Substitutions in a nanobody designed against a bacterial DUF523 protein

The site on this bacterial DUF523 domain-containing protein poses a problem of mixed chemistry. Its largely helical surface intersperses apolar side chains with acidic and basic ones, so a binder must cover hydrophobic patches without stranding the charges beside them. All structures and binding effects described here are computed rather than measured.

Target: MKKFLLSTCLAGENVRYDGGNNKIENAAFQRLVDAGLAVTACPEVDAGLSAPRRPCEIKGEGGGCAVLEGRAEVYGDDGQHLTEPFVKGAHMTLAKARENGCAAALLKHRSPSCGSTLIYDGTFSGVKIIGKGVTAALLAANGIRLFSEETLEEFLKYMEE

Starting nanobody: EVQLQASGGGLVQAGGSLRLSCAASGRTSSAAIMAWFRQAPGKEREFVTAIQAYTGETSYTDSVKGRFTISRDNAKNTVYLEMNSLKPEDTAVYYCATGRPYLTVDSYGEDDYDYWGQGTQVTVSS

Backbone model:
């Protein structure tokens, strides 16, 4: 049985920036979790950020990849510089995935850590751009296949193969 | 951009010990993997050891396992290489390096590393 990485908020833990969660309410998915196949991570909380906390966006071109390469930065909406904890959390999450043999990750969409296809543009105005969050970019660069709650059916098919 | 400053080399008798340091400055968020390479006279530069700055994970080439220990002081952004039970074949210029975010501690190729310190000479006499 293959294990997968799961954003902790999708498991129902209150680790969102606003203190909530994003629990997935799907019976087939819940069977995978109940079977012990999910390895949970919240890169931001795991790196020491609180829940609740200020919302964060990546500023600079290139999304999470640019952050990892030092060309972009992560800020809160209050101007706090948060690049270091985001990068720390990404590496902690990759290590957890490697330790547990995870070849796939089911990540929270649009997150500055976990967004797999879309992120916010750094203006705190609701504008979305194509890109990956910091953790998502690192996982993908290391060959981990990315899914989100918006591609849950594709993920479930992947797990049956 | 990351700058790396290596130091601590010297002359030592076989069986002796040395401690190398590599201090990182600049955009240290891109320095997730810190590695030591070495180049003996007339040979290609080869991987010695690496440490993951955030998790503490390490790896070592077989010839140094049990004799060398890599560690990191996160507060100083400095990586150390404790070299014990040194042998004449450990004689080399030692380089610290870091690179792209894709690296793991098992990234053994020098082409994976973008930023290099100046070398520090280690000479082990018999």
């Amino acid at each position: 049985m293959k294990k997968f990485l799961l954003s902790t908020c999708l498991a129902g833990e209150n680790v969102r920036y606003d203190g909530g969660n994003n629990k997935i309410e799907n019976a087939a998915f819940q069977r995978l979790v109940d079977a012990g196949l999910a390895v949970t991570a919240c890169p931001e909380v795991d790196a020491g950020l609180s829940a609740p906390r200020r919302p964060c966006e990546i500023k600079g071109e290139g999304g999470g990849c640019a952050v990892l390469e030092g060309r972009a930065e992560v800020y809160g909406d209050d101007g706090q510089h948060l690049t270091e904890p985001f990068v720390k959390g990404a590496h902690m999450t990759l290590a957890k995935a490697r330790e547990n043999g995870c070849a796939a990750a089911l990540l929270k969409h649009r997150s500055p850590s976990c967004g797999s296809t879309l992120i916010y543009d750094g203006t705190f105005s609701g504008v979305k751009i194509i890109g990956k969050g910091v953790t998502a970019a690192l996982l993908a660069a290391n060959g981990i296949r990315l899914f989100s709650e918006e591609t849950l059916e594709e993920f479930l098919k992947y797990m049956e193969e | 951009e990351v700058q790396l400053q290596a130091s601590g080399g010297g002359l030592v008798q076989a069986g002796g010990s040395l401690r190398l340091s590599c201090a990182a400055s600049g955009r240290t968020s891109s320095a997730a993997i810190m590695a030591w390479f070495r180049q003996a006279p007339g040979k290609e530069r080869e991987f010695v050891t690496a440490i993951q700055a955030y998790t503490g994970e390490t790896s070592y080439t077989d010839s140094v396992k049990g004799r060398f220990t890599i560690s990191r002081d996160n507060a100083k952004n400095t990586v150390y290489l404790e070299m014990n039970s040194l042998k004449p074949e450990d004689t080399a210029v030692y380089y610290c390096a870091t690179g792209r975010p894709y690296l793991t501690v098992d990234s053994y190729g020098e082409d994976d590393y973008d930023y290099w310190g100046q070398g520090t000479q280690v000479t082990v006499s018999s």

Numbering is sequential along each chain, not by an antibody convention. Substitutions are always in the nanobody, and each mutant is made from, and compared with, the best design so far.

1. Tyr54Phe/Thr55Asp/Pro101Ile is expected to reduce affinity greatly. Originally, Tyr54 in CDR2 lies against target Val87, Lys88 and His91, Thr55 meets target Met92, and Pro101 in CDR3 rests on target Leu68 and Glu69. The mutant cannot be placed reliably. A carboxylate beside methionine may be unfavorable, but the three effects cannot be separated.

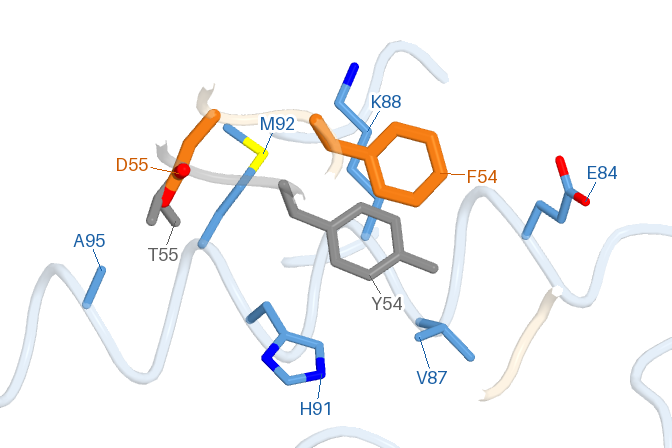
Tyr54Phe and Thr55Asp near target Val87, Lys88, His91 and Met92, with old side chains gray, new ones orange and target residues blue. Here and below, any dashes link polar atoms that lie close in one sampled model; the discussion ignores those that don't recur across predictions.

2. Ala32Ser/Ala53Trp/Tyr102Phe is expected to enhance affinity and becomes the best design so far. Where Tyr102 in CDR3 meets only target Ala141, phenylalanine also reaches Cys65, Leu68 and Glu69. Losing the hydroxyl plausibly helps the ring settle into this mostly apolar patch, although the substitution is not isolated. Ser32 in CDR1 keeps alanine's contact with target His91, and Trp53 makes no lasting contact. Nanobody Ser29 and Thr55 gain contacts with target Val87 and His91, respectively.

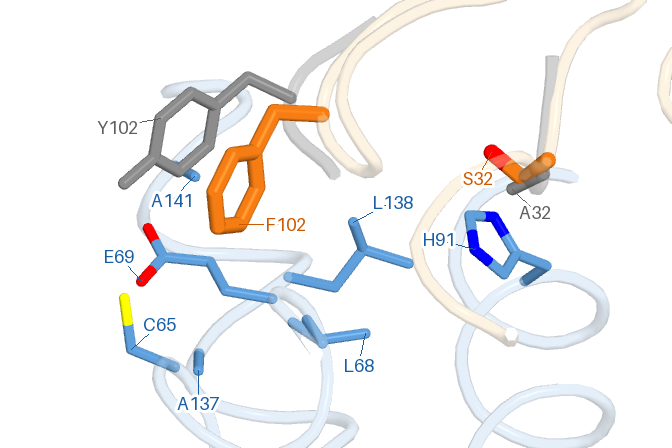
Tyr102Phe and Ala32Ser with target Cys65, Leu68, Glu69, His91 and Ala141.

3. For Tyr54Phe/Glu57Leu, a large reduction in affinity is expected. In the best design so far, Tyr54 also hydrogen-bonds to target Glu84, and Glu57 in CDR2 forms a salt bridge with target Arg98. Neither new side chain can supply those polar interactions, and no dependable binding mode emerges.

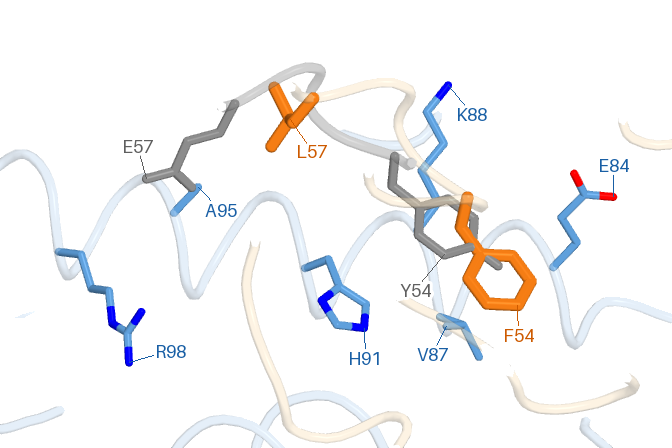
Tyr54Phe and Glu57Leu with target Glu84, Lys88, His91 and Arg98.

4. Tyr54Phe/Glu57Thr is expected to reduce affinity sharply. The complex is again uncertain. Threonine is polar but short and uncharged, so it cannot replace the Glu57 salt bridge to target Arg98. Because Tyr54Phe recurs, the cause could lie at either position.

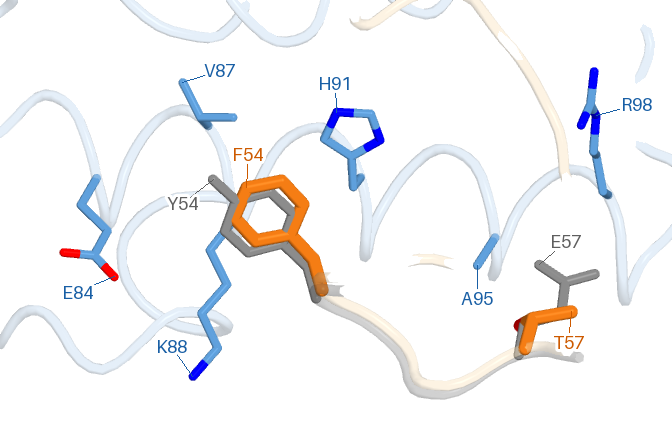
Tyr54Phe and Glu57Thr with target Glu84, Lys88, His91 and Arg98.

5. With Gln52Asp/Tyr108Val/Asp111Glu/Asp114Asn, affinity is expected to rise, and all four substitutions are carried forward. The contacts do not explain the gain. Gln52 in CDR2 hydrogen-bonds to target His91, which the shorter aspartate only grazes, and the three CDR3 positions make no persistent target contact before or after.

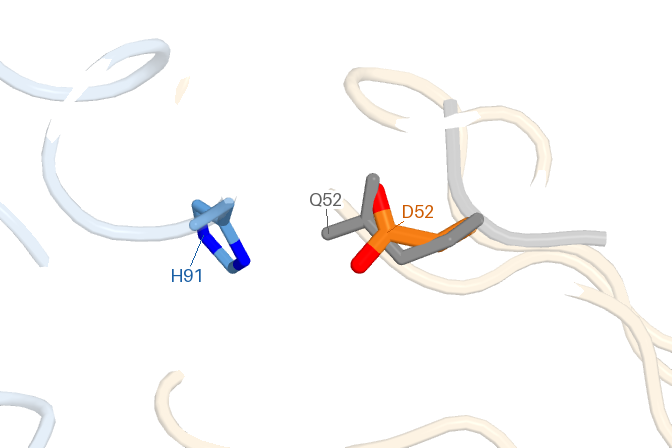
Gln52Asp beside target His91.

6. Ile33Leu/Asp52Gln is expected to enhance affinity greatly and becomes the best design so far. The restored glutamine again lies against target His91 and hydrogen-bonds to it, suggesting that its longer, neutral side chain suits the imidazole. Residue 33 in CDR1 has no stable target contact in either form, though it could act indirectly. Nanobody Phe102 gains target Leu138, while Ser32 largely withdraws from His91.

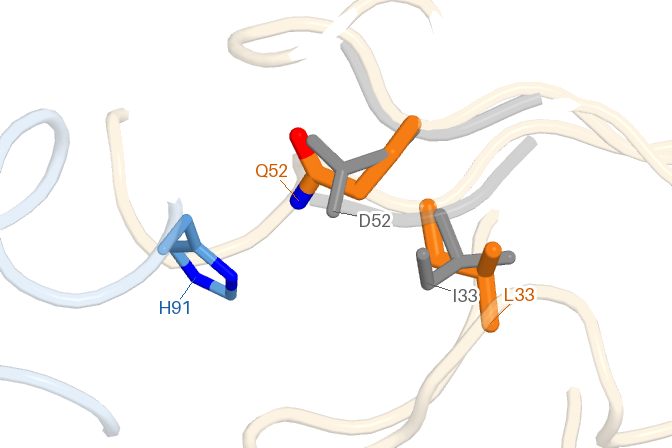
Asp52Gln and Ile33Leu with target His91.

7. A steep fall in affinity is expected for Ser30Val/Tyr54Gln/Val105Asn. Before substitution, Ser30 in CDR1 touches target Glu69, and Val105 in CDR3 only brushes target Arg98. Glutamine at 54 can form hydrogen bonds but lacks the broad ring that covers target Val87, Lys88 and His91. This may be why the mutant has no well-defined placement.

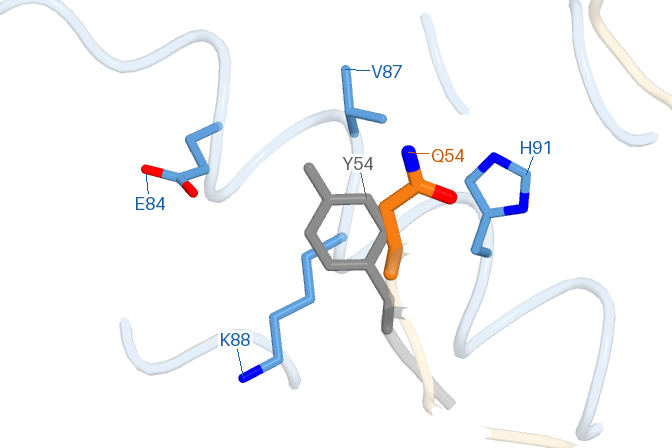
Tyr54Gln with target Glu84, Val87, Lys88 and His91.

8. Ser29Thr/Ser30Ala/Phe102Gly/Asp106Gly is expected to reduce affinity. Gly102 gives up the ring's apolar contacts and makes only a backbone hydrogen bond with target Leu68. Gly106 loses the aspartate's salt bridge to target Arg98, Ala30 leaves Glu69, and Thr29 moves from Val87 to Glu84. Nanobody Tyr54 also loses its hydrogen bond. New contacts from nanobody Arg100 and Pro101 apparently do not compensate.

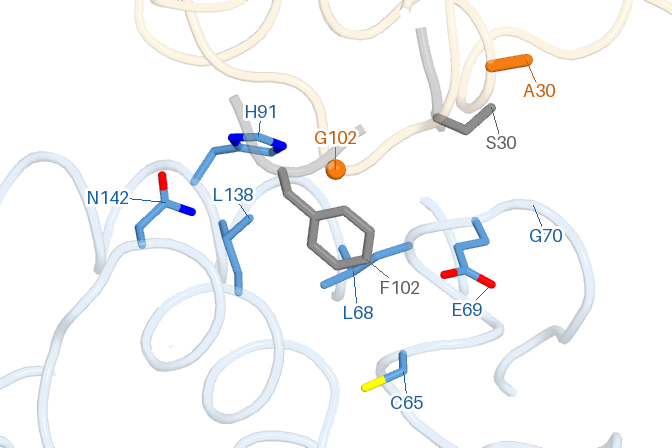
Phe102Gly and Ser30Ala with target Cys65, Leu68, Glu69 and Leu138.

9. Lower affinity is expected from Ser29Lys/Ser30Thr/Phe102Leu. Leu102 retains most of phenylalanine's contacts, including the backbone hydrogen bond to target Asn142, but misses Cys65. Thr30 still touches target Glu69, while Lys29 trades Val87 for Thr83 and a salt bridge with Glu73. Poorer coverage of apolar surface may outweigh the new ion pair.

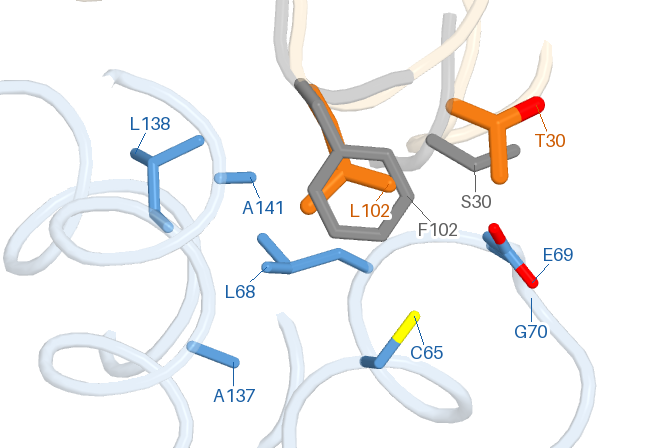
Phe102Leu and Ser30Thr with target Cys65, Leu68, Glu69, Leu138 and Ala141.

10. Ser29Asp/Tyr54Arg/Thr55Ile/Pro101Ser is expected to reduce affinity severely. With no trustworthy complex, only the former contacts offer clues. Aspartate introduces charge beside target Val87, and arginine replaces a ring next to the positively charged target Lys88. Isoleucine adds bulk where Thr55 fits against target His91, Met92 and Ala95, and losing Pro101 may loosen CDR3.

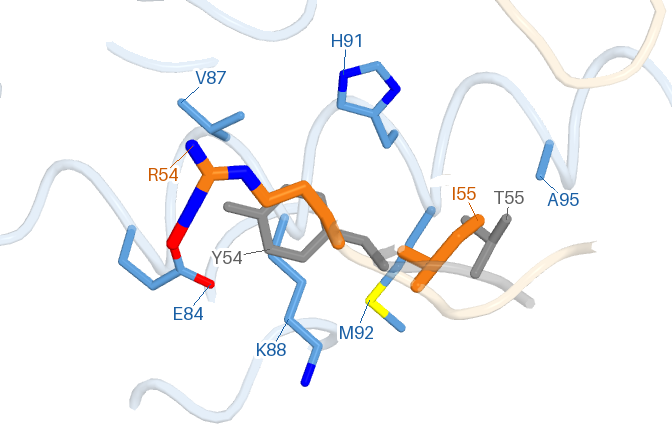
Tyr54Arg and Thr55Ile with target Glu84, Lys88, His91, Met92 and Ala95.

11. Ser30Gln/Ser32Asn/Asp106Pro brings a large expected drop in affinity. Gln30 hydrogen-bonds to the backbone of target Glu69, Asn32 sits closer against His91, and nanobody Arg27 and Thr104 gain hydrogen bonds. However, Pro106 cannot form the salt bridge with target Arg98, nanobody Ser29 leaves Val87, and Thr55 leaves His91 and Met92. The added polar contacts seem a poor exchange.

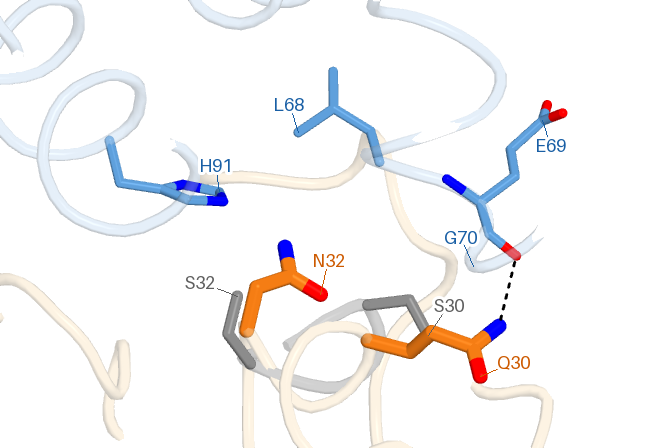
Ser30Gln and Ser32Asn with target Glu69, Gly70 and His91.

12. Ser29Tyr/Tyr54Arg is expected to reduce affinity by a wide margin. The mutant's position on the target is unresolved. Tyrosine may crowd the spot where Ser29 meets target Val87. Arginine could in principle pair with target Glu84, but it lacks the Tyr54 ring and may be repelled by Lys88.

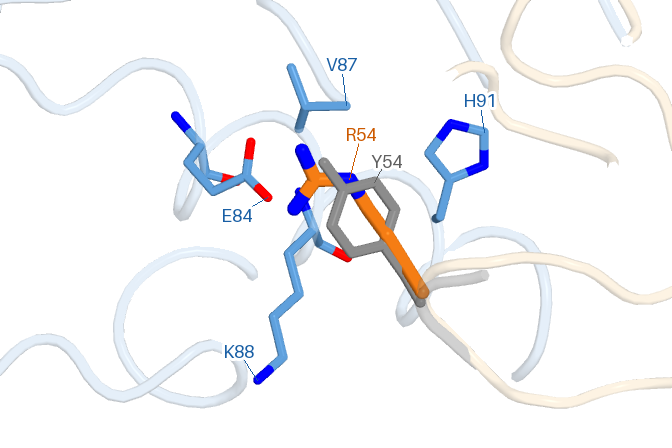
Tyr54Arg, overlaid on the earlier design's pose, with target Glu84, Val87, Lys88 and His91.

13. Ser32Ala/Phe102Tyr/Thr104Gly/Gly109Tyr leaves the expected affinity much lower. Tyr102 hydrogen-bonds to target Glu69 but loses Cys65. Ala32 touches target His91, and Tyr109 makes no sustained contact. Glycine at 104 removes threonine's hydrogen bond and packing against target Arg98, and the salt bridges from nanobody Glu57 and Asp106 vanish too. Thr104 may therefore help hold the arginine between its acidic partners.

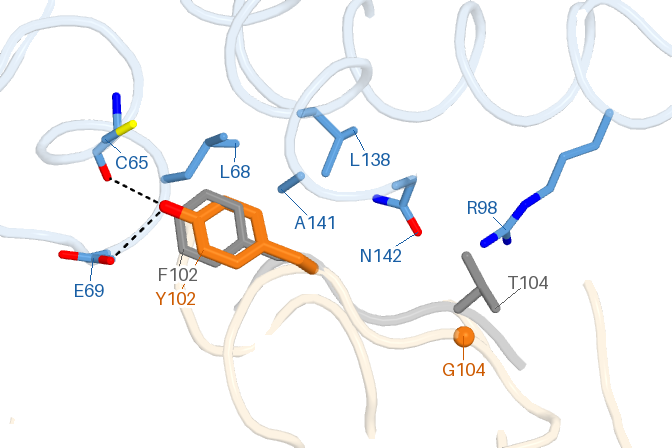
Phe102Tyr and Thr104Gly with target Cys65, Glu69, Arg98 and Leu138.

14. For Gln52Ser/Pro101Gly/Thr104Leu/Asp106Leu, affinity is expected to fall sharply. No credible pose is found. The leucines replace polar partners of target Arg98 with hydrocarbon, serine is probably too short to bond to target His91 as glutamine does, and glycine adds flexibility where proline rests on target Glu69.

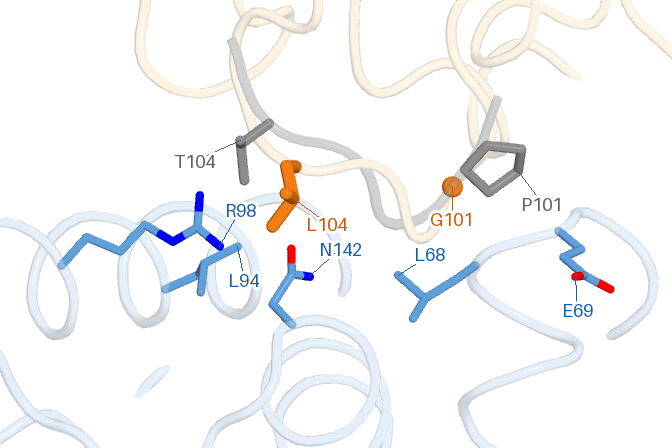
Thr104Leu and Pro101Gly with target Leu68, Glu69, Leu94 and Arg98.

15. Ser32Thr/Gln52Asn/Asp106Phe is expected to reduce affinity greatly. The modelled complex is too uncertain to assign contacts. Residues 32 and 52 both neighbor target His91, and asparagine keeps the amide but shortens its reach. Phenylalanine removes the charge that pairs Asp106 with target Arg98, which may matter more, since mutant 5 tolerates a short residue at 52.

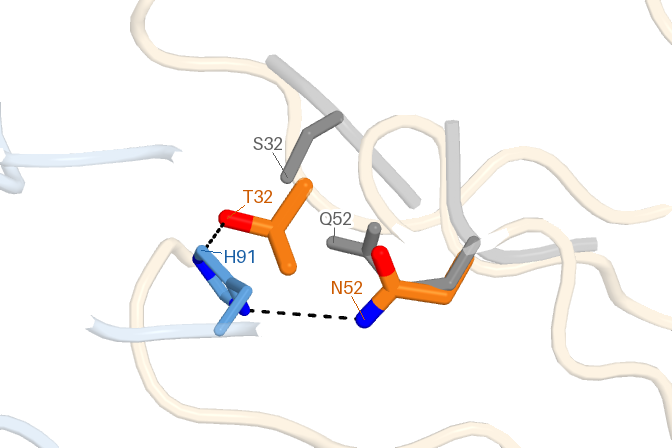
Gln52Asn and Ser32Thr beside target His91.

16. A large loss of affinity is expected with Ser32Asp/Tyr54Gln/Phe102Ile. The nanobody shifts on the target. Gln54 retains only target Lys88, Ile102 meets only Leu68, and Asp32 has no enduring contact. Nanobody Arg100 and Pro101 find new contacts, but Ser29 and Ser30 disengage and Glu57 loses target Arg98. This suggests that the two aromatic rings help fix the orientation.

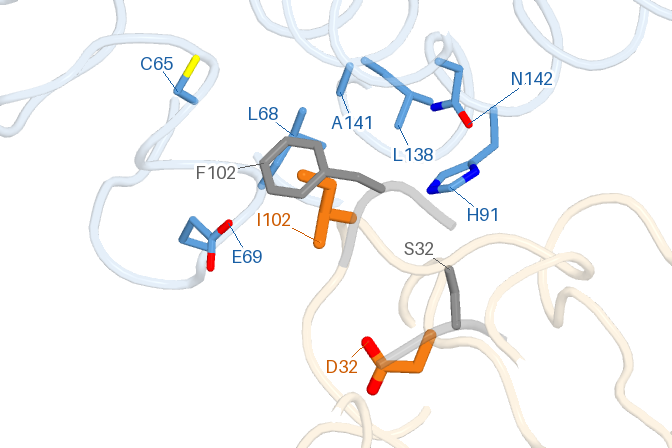
Phe102Ile and Ser32Asp with target Cys65, Leu68, His91, Leu138 and Ala141.

The best design overall is mutant 6, which has a confidently modelled interface and much higher expected affinity than the start. It carries Ala32Ser/Ile33Leu/Ala53Trp/Tyr102Phe/Tyr108Val/Asp111Glu/Asp114Asn, with Gln52 restored.

Final nanobody: EVQLQASGGGLVQAGGSLRLSCAASGRTSSASLMAWFRQAPGKEREFVTAIQWYTGETSYTDSVKGRFTISRDNAKNTVYLEMNSLKPEDTAVYYCATGRPFLTVDSVGEEDYNYWGQGTQVTVSS

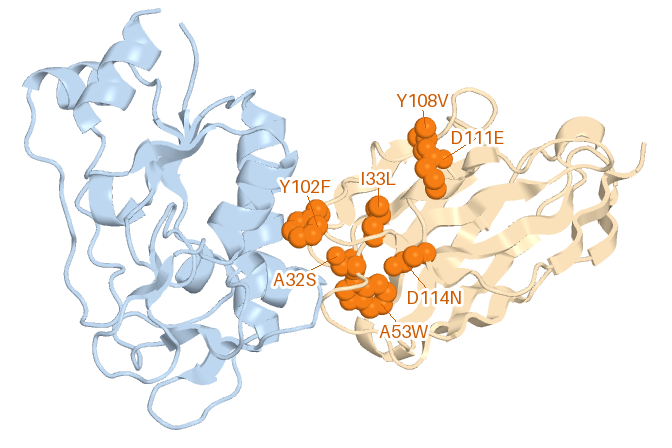
The final complex, with the target pale blue, the nanobody pale orange and side chains that differ from the start as orange spheres.

For this target, the predictions favor two aromatic anchors and a polar cluster. Phenylalanine at nanobody position 102 covers target Cys65, Leu68, Glu69, Leu138 and Ala141, while its backbone bonds to Asn142. Tyrosine at 54 spans target Val87, Lys88 and His91 and bonds to Glu84. Target Arg98 is best served by the carboxylates of Glu57 and Asp106 together with Thr104, and target His91 by the amide of Gln52. Compact residues at the edges (Ser29, Ser30, Thr55 and Pro101) complete the interface.

The predictions disfavor replacing either ring or stripping Arg98 of its polar partners, even when new hydrogen bonds or ion pairs appear elsewhere. Every mutant combines substitutions, so these preferences remain inferences about individual positions.